Editing a minibinder against a bacterial glycogen-binding domain protein

The target is a bacterial AMP-activated protein kinase glycogen-binding domain-containing protein.

Target sequence: MVHVDPTGKATFRFRHATKGPVFLVGDFCHWHIDHLPMRKVSDSEWVLMMRLPPGTFEFRYFADGTWCTDYASFGVTRNRFGDYNSVLRVPKVRPAIAEPERVHLPQATRLAASA

Starting binder: PLRVRVDGEDYELVPVDPAQYDPEDFDRVEDVVAFPPPADGRGTFLLHVTDRNGERFPLLFHAYYRRLPQ

The predicted pose of the binder on its target:
């Protein structure tokens, strides 16, 4: 599960009991497993907060040698291995900056092409 | 612009879109990991930053980069 506030602060939650550490893996670390270790907050919950620019990002969790997909938040996309990547959308507009723009057309195509 | 050191080389990073970033997030910048193409240009950098309130977190930084002379 992932929540994003208007400033681009993304909070990822992985709700599963694991034997070892949990990693957030995705576009934002070029799918390298070791760069984003999550913090254990209970026996069955891991959390990571990070700041992301506007865009669309694909991700999964890696835990106990297994890739895990979040099906709840922004949906999923099929990856090239026949599995599914979770999707996160980060909005461009920050209400606290007081930009009075009414049009919010997502321009996310460039970030999805890197892998 | 940020000055960072990656794999023993110094770089200057200029954000592609400065409006995407809050200057208050960059009180300290640590643990820089680079995912750039091999030539001068545009890259994606995973930073660990400390904001004005002392909170440390990862931040994804899209930047033009230039290797600095040493």
């Amino acid at each position: 599960m992932v929540h994003v506030d208007p400033t681009g602060k993304a909070t990822f939650r992985f709700r599963h009991a694991t034997k070892g550490p949990v990693f957030l893996v995705g576009d934002f670390c070029h799918w390298h497993i070791d760069h984003l270790p999550m913090r254990k907050v209970s026996d069955s919950e891991w959390v990571l907060m990070m700041r992301l620019p506007p865009g669309t990002f694909e991700f999964r969790y890696f835990a106990d040698g297994t890739w895990c997909t979040d099906y709840a938040s922004f949906g999923v996309t099929r990856n090239r291995f026949g599995d599914y990547n979770s999707v996160l959308r980060v909005p461009k507009v920050r209400p606290a900056i007081a930009e009075p723009e009414r049009v919010h057309l997502p321009q996310a195509t460039r970030l999805a092409a890197s892998a | 612009p940020l000055r960072v050191r990656v794999d023993g080389e110094d770089y200057e990073l200029v954000p592609v879109d400065p409006a995407q970033y809050d200057p208050e997030d960059f009180d300290r910048v640590e643990d820089v990991v680079a995912f750039p193409p091999p030539a001068d240009g545009r890259g994606t950098f995973l930073l660990h930053v400390t904001d004005r309130n002392g909170e440390r977190f990862p931040l994804l930084f899209h930047a033009y980069y230039r290797r600095l002379p040493q």

Every structure and binding change here is a computer model's prediction, not a measurement.

1. Problem: The starting binder is the first parent. Its strand residue L46 rests against target L36. Is L46->Y predicted to weaken or strengthen binding? Solution: Weaken it, greatly. The model cannot settle on a placement for the binder. Tyrosine may be too bulky for this spot.

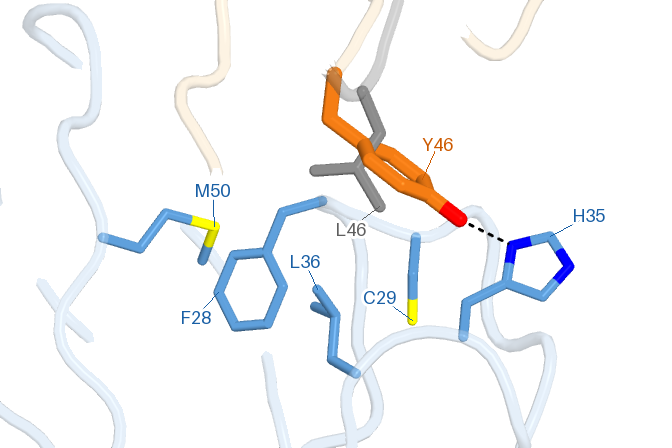
L46->Y near target F28, L36 and M50, with the old side chain gray, the new one orange and target residues blue. Here and below, any dashes link polar atoms that lie close in one sampled model; a bond that most other predictions lack is treated as absent in the text.

2. Problem: On the binder's strands, V33 touches target H35 and L59 touches target R51. Hypothetically, would V33->T + L59->R make binding worse or better? Solution: Worse, by prediction. Both contacts survive as the binder moves, but R59 puts a positive charge beside target R51. Repulsion is a plausible cause, though the threonine may contribute.

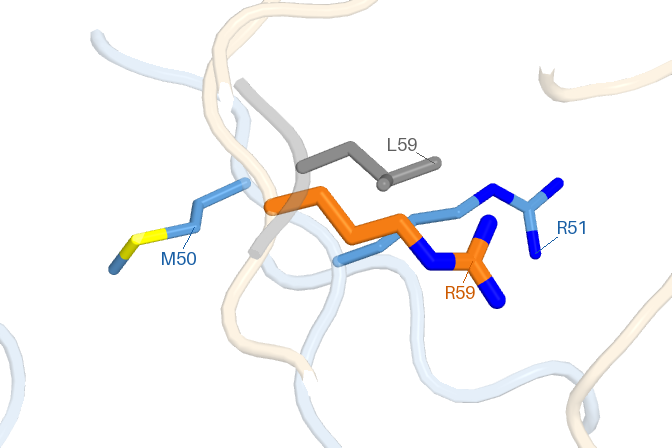
L59->R beside target M50 and R51.

3. Problem: Binder loop residue F35 nestles among target C29, H30, H32 and H35. Binder L59 meets target R51, while L60 pairs backbones with R51 and contacts target F28, L52, P53 and F57. In the model, does F35->L + L59->N + L60->I tighten or loosen the complex? Solution: It loosens it severely, leaving no reliable arrangement. Losing the ring or reshaping the strand's hydrophobic side chains could each spoil the fit.

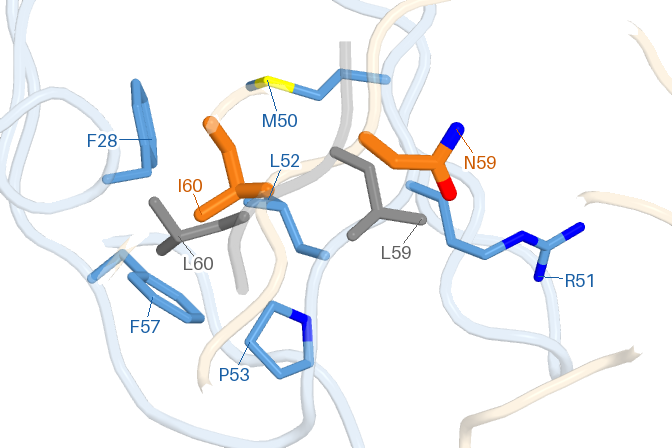
L60->I + L59->N by target F28, R51, L52, P53 and F57.

4. Problem: Binder V33, L46 and H62, all on strands, touch target H35, L36 and P53, respectively. Does the V33->I + L46->D + H62->Y variant gain or lose predicted affinity? Solution: It loses a great deal, and its position becomes uncertain. A charge beside greasy target L36 could be costly, but no edit is isolated.

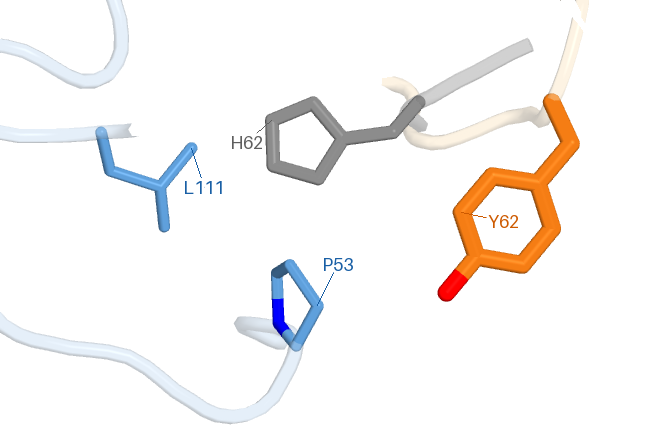
H62->Y near target P53 and L111.

5. Problem: Binder strand residue R42 has no consistent contact with the target. Does R42->Q make a better binder in the model? Solution: No, it is about the same. Q42 also stays free of lasting contacts, which probably explains the indifference, although binder D25 now leans on target R51. The parent stays.

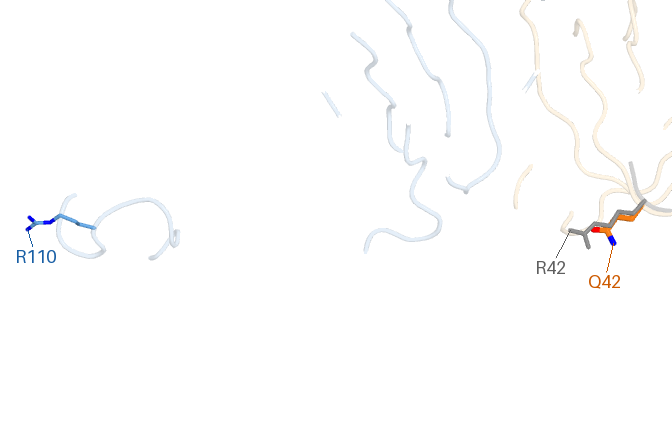
R42->Q with target R110.

6. Problem: Binder L46 contacts target L36, binder strand residue F57 covers target M49 and R51, and binder H62 meets target P53. Relative to the parent, would L46->Q + F57->Y + H62->F be expected to raise or lower binding? Solution: Lower it sharply, most likely. No dependable complex emerges. Two hydrophobic contacts become more polar, which may matter, but the edits' effects cannot be separated.

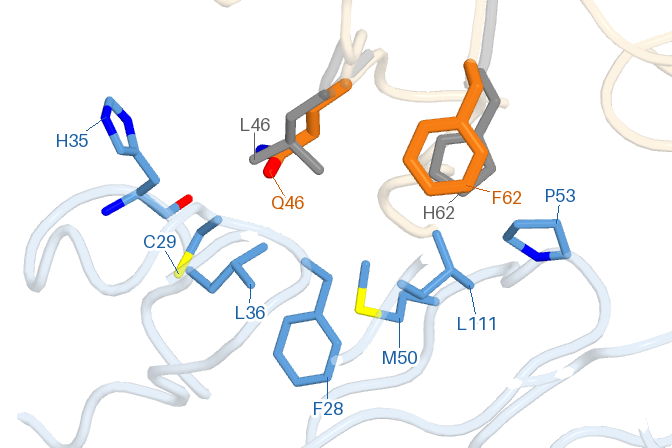
L46->Q + H62->F near target F28, L36, M50 and P53.

7. Problem: Binder F35 sits against the target loop bearing C29, H30, H32 and H35. Is F35->Y predicted to weaken or strengthen binding? Solution: Strengthen it. The binder adjusts, and Y35 keeps those contacts while hydrogen bonding to target H35. A hydroxyl probably suits this histidine-rich patch by adding a polar partner without sacrificing the ring. This design becomes the parent.

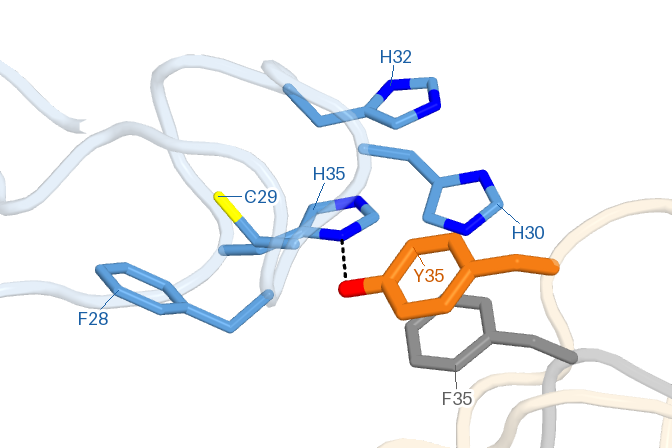
F35->Y among target C29, H30, H32 and H35.

8. Problem: Binder loop residue Q20 touches target P54, helix residue D25 forms a salt bridge with target R51, and H62 grazes target P53. Hypothetically, would Q20->H + D25->Y + H62->Y make binding worse or better? Solution: Better, by prediction. With the binder repositioned, H20 meets both prolines, Y25 lies against and hydrogen bonds to R51, and Y62 rests on P53. Binder T44 also reaches target H30. Flat rings often fit well against proline and arginine, which may explain the joint gain. All three edits carry forward.

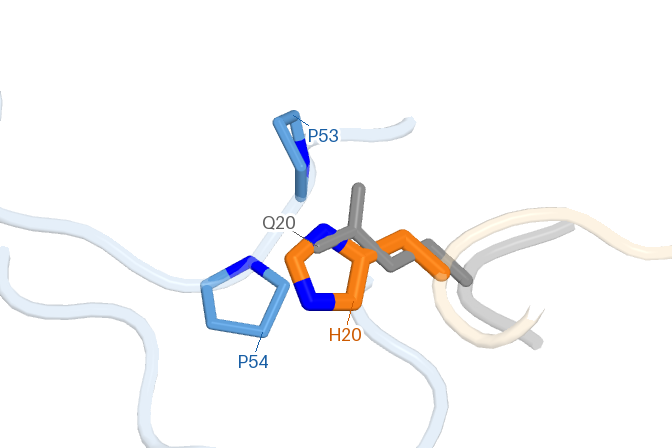
Q20->H beside target P53 and P54.

9. Problem: Binder Y25 and L59 both contact target R51, Y25 with a hydrogen bond, and binder L46 touches target L36. In the model, does Y25->W + L46->F + L59->E tighten or loosen the complex? Solution: It loosens it considerably. F46 reaches target F28, L36 and M50, but W25 leaves R51 for target R102, and E59 touches R51 without a salt bridge. Binder H20 also loses target P53. The larger rings may push the binder out of register.

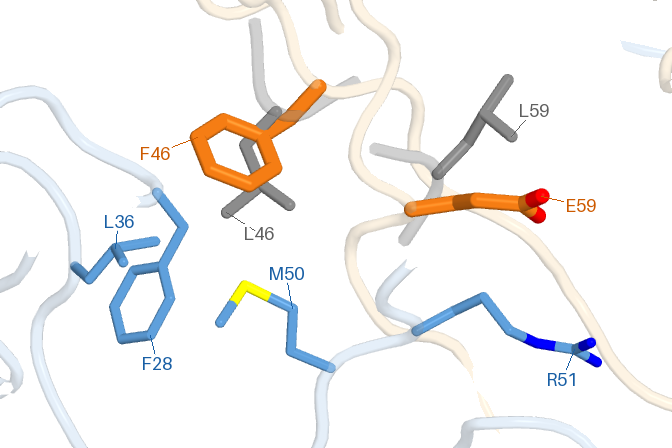
L46->F + L59->E near target F28, L36, M50 and R51.

10. Problem: Binder strand residue T44 touches target H30, and binder L59 lies along target R51. Does the T44->R + L59->S variant gain or lose predicted affinity? Solution: It loses heavily. R44 hydrogen bonds to H30, but S59 hardly reaches R51, and binder Y25 and Y35 lose hydrogen bonds to target R51 and C29. The binder's first residues pick up the target's tail instead. Serine may be too small to support R51, though the arginine could also be responsible.

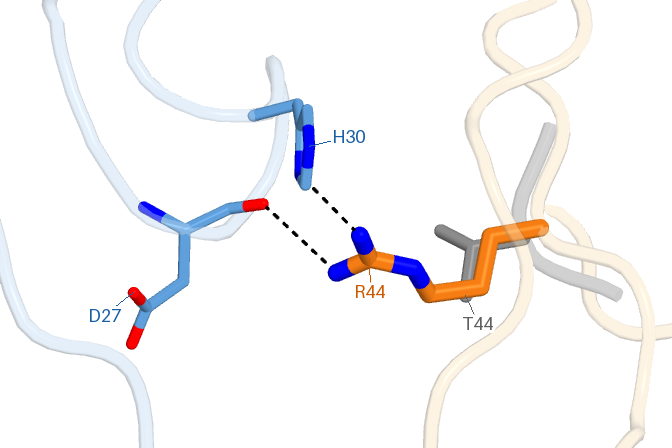
T44->R near target D27 and H30.

11. Problem: Binder R5, on the first strand, makes no lasting target contact, while binder L46 rests on target L36. Does R5->K + L46->N make a better binder in the model? Solution: Yes, it does. N46 hydrogen bonds to the backbone of target F28. The binder resettles, giving up a few contacts while its H20 bonds to the backbone of target T7 and L52, and its Y21 to that of target R51. A short, neutral amide seems suited to reaching this backbone. K5 remains uninvolved, so N46 is the likelier cause, though untested alone. Both edits enter the parent.

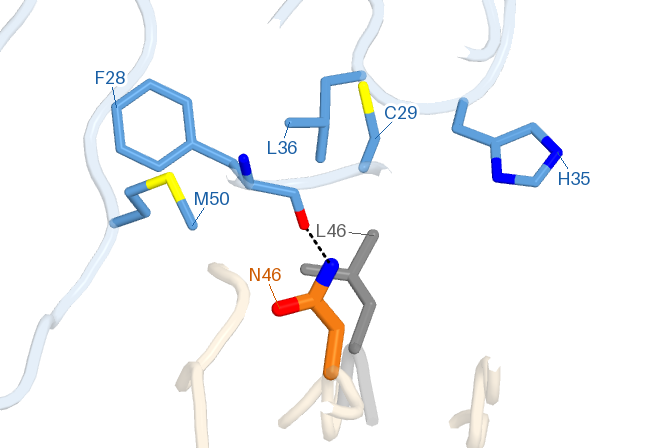
L46->N near target F28, C29 and L36.

12. Problem: Binder loop residue Y21 lies against target R51 and L52, hydrogen bonding to their backbone. Binder V33 and P36 only brush target H35 and H30. Relative to the parent, would Y21->D + V33->L + P36->K be expected to raise or lower binding? Solution: Lower it drastically, most likely. The model finds no convincing placement. Aspartate lacks tyrosine's ring and reach, making it a suspect, but the other edits may share the blame.

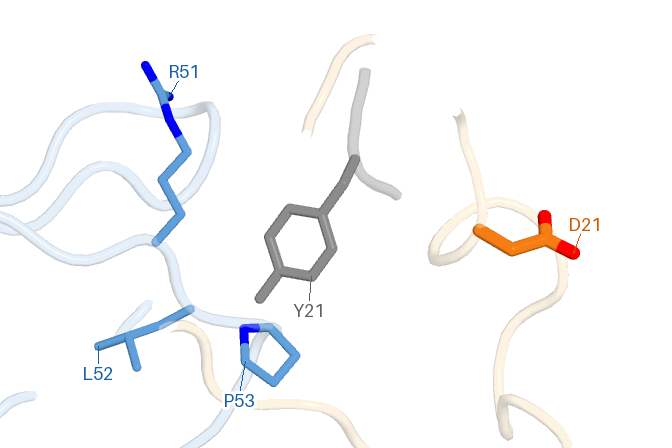
Y21->D by target R51, L52 and P53.

13. Problem: Binder Y21 hydrogen bonds to the backbone of target R51 and L52. Is Y21->F, which removes only its hydroxyl, predicted to weaken or strengthen binding? Solution: Weaken it, greatly. F21 holds no lasting contact, and as the binder moves, its H20 loses the bonds to target T7 and L52. The hydroxyl appears to anchor this whole loop.

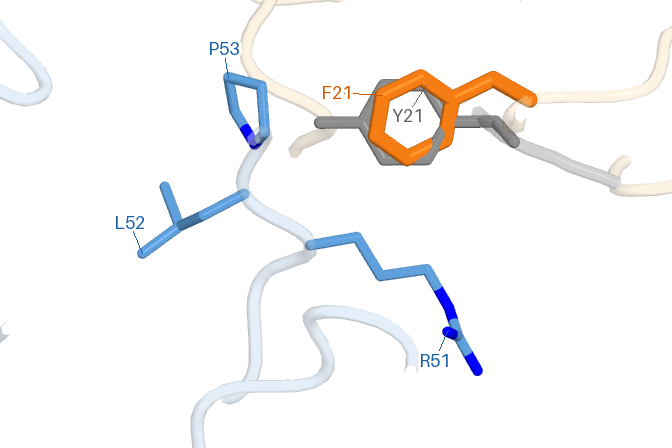
Y21->F beside target R51, L52 and P53.

14. Problem: Binder Y25 touches and hydrogen bonds to target R51, and binder Y62 covers target P53 and F57. Hypothetically, would restoring the starting residues with Y25->D + Y62->H make binding worse or better? Solution: Much worse, by prediction. D25 regains its salt bridge, but H62 only skims P53, and binder H20 and Y21 lose hydrogen bonds to the target backbone. The charge pair apparently cannot make up for losing both tyrosines.

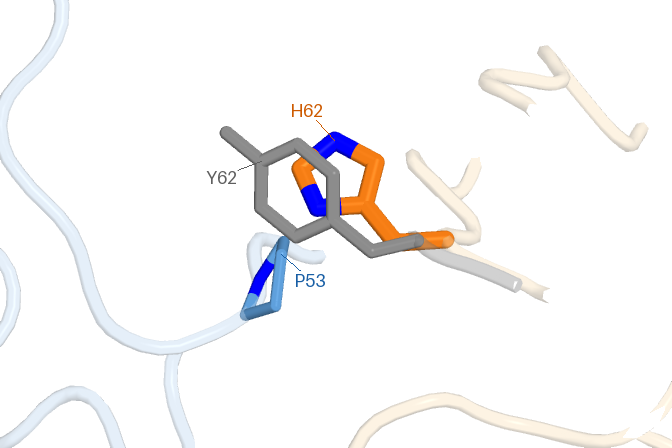
Y62->H next to target P53.

15. Problem: Binder Y25 offers target R51 both a ring and a hydrogen bond. In the model, does Y25->F tighten or loosen the complex? Solution: Neither; modelled binding is about unchanged. The binder moves and the hydrogen bond disappears, but F25 still lies against R51. The ring seems to be what counts here. The parent keeps Y25.

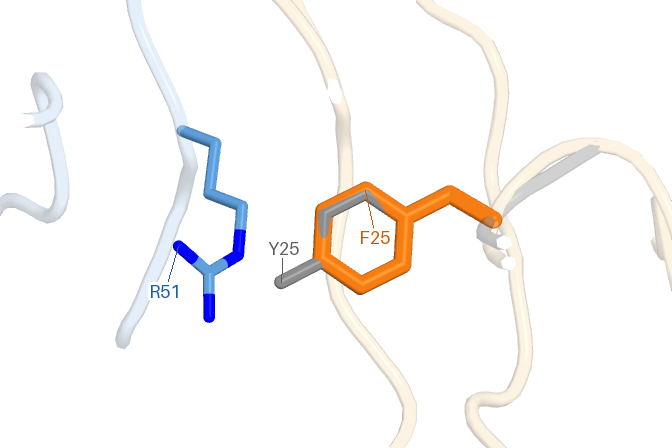
Y25->F against target R51.

16. Problem: Binder F57 covers target M49 and R51. Does the F57->K variant gain or lose predicted affinity? Solution: It loses a great deal, with no trustworthy binding position left. Lysine removes a broad hydrophobic face and probably brings a positive charge close to R51.

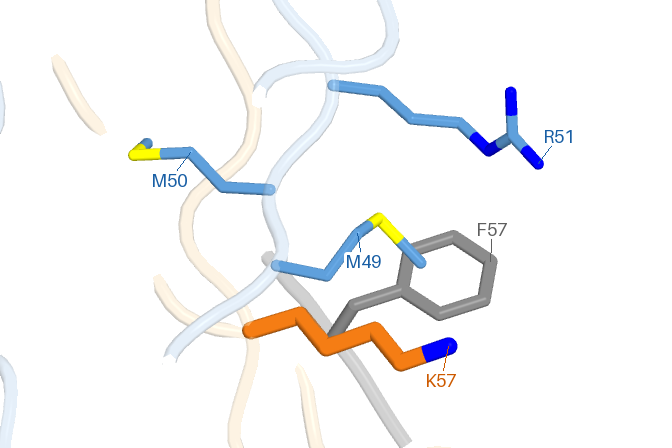
F57->K near target M49, M50 and R51.

17. Problem: Binder loop residue P36 lightly touches target H30. Does P36->F make a better binder in the model? Solution: No, a worse one. F36 merely grazes target L111, and the displaced binder loses hydrogen bonds from its H20 and Y21 to the target backbone. Proline may help shape the loop that presents binder Y35.

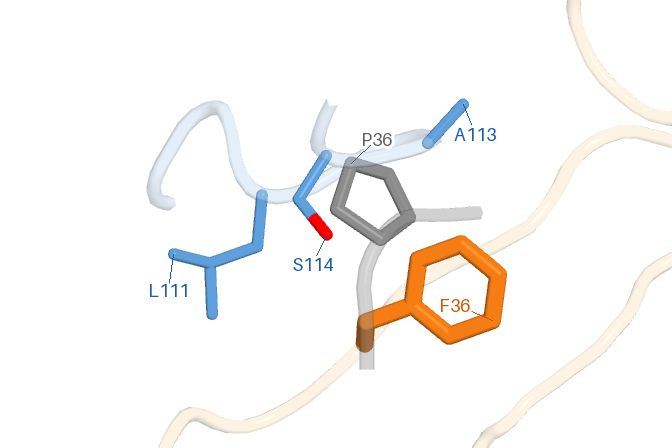
P36->F near target L111, A113 and S114.

The best overall is design 11, predicted to bind far better than the start through a confidently modelled interface. It carries R5->K + Q20->H + D25->Y + F35->Y + L46->N + H62->Y.

Final binder: PLRVKVDGEDYELVPVDPAHYDPEYFDRVEDVVAYPPPADGRGTFNLHVTDRNGERFPLLFYAYYRRLPQ

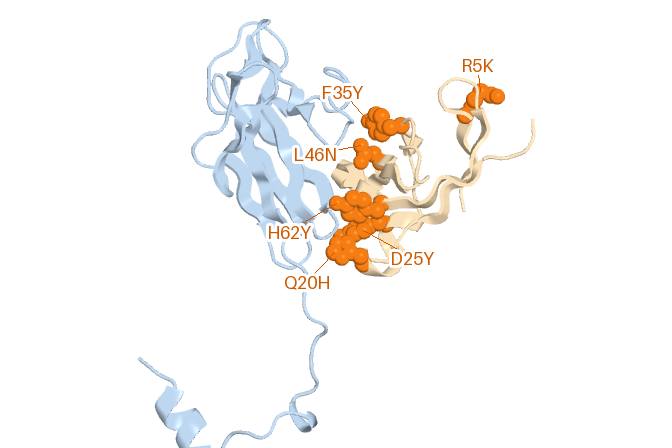
The final complex, with the target pale blue, the binder pale orange and side chains that differ from the start as orange spheres.

The predictions favor a binder strand that pairs with the backbone of target R51 through P58 and L60, with L60 filling the hydrophobic patch around target F28, L52, P53 and F57. Around target R51 they favor uncharged binder side chains: phenylalanine at 57, leucine at 59 and either tyrosine or phenylalanine at 25. Binder position 21 calls for tyrosine with its hydroxyl, and 35 for tyrosine facing the target's histidine loop. Binder H20 and Y62 by target P53, and N46 by the backbone of target F28, are favored too, though each is supported only in combination with other edits.

The predictions argue against positive charge near target R51, large rings at binder position 46 and phenylalanine in place of binder P36. They also warn against edits that disturb the hydrogen bonds from binder H20 and Y21 to the target backbone, even when other contacts appear in exchange.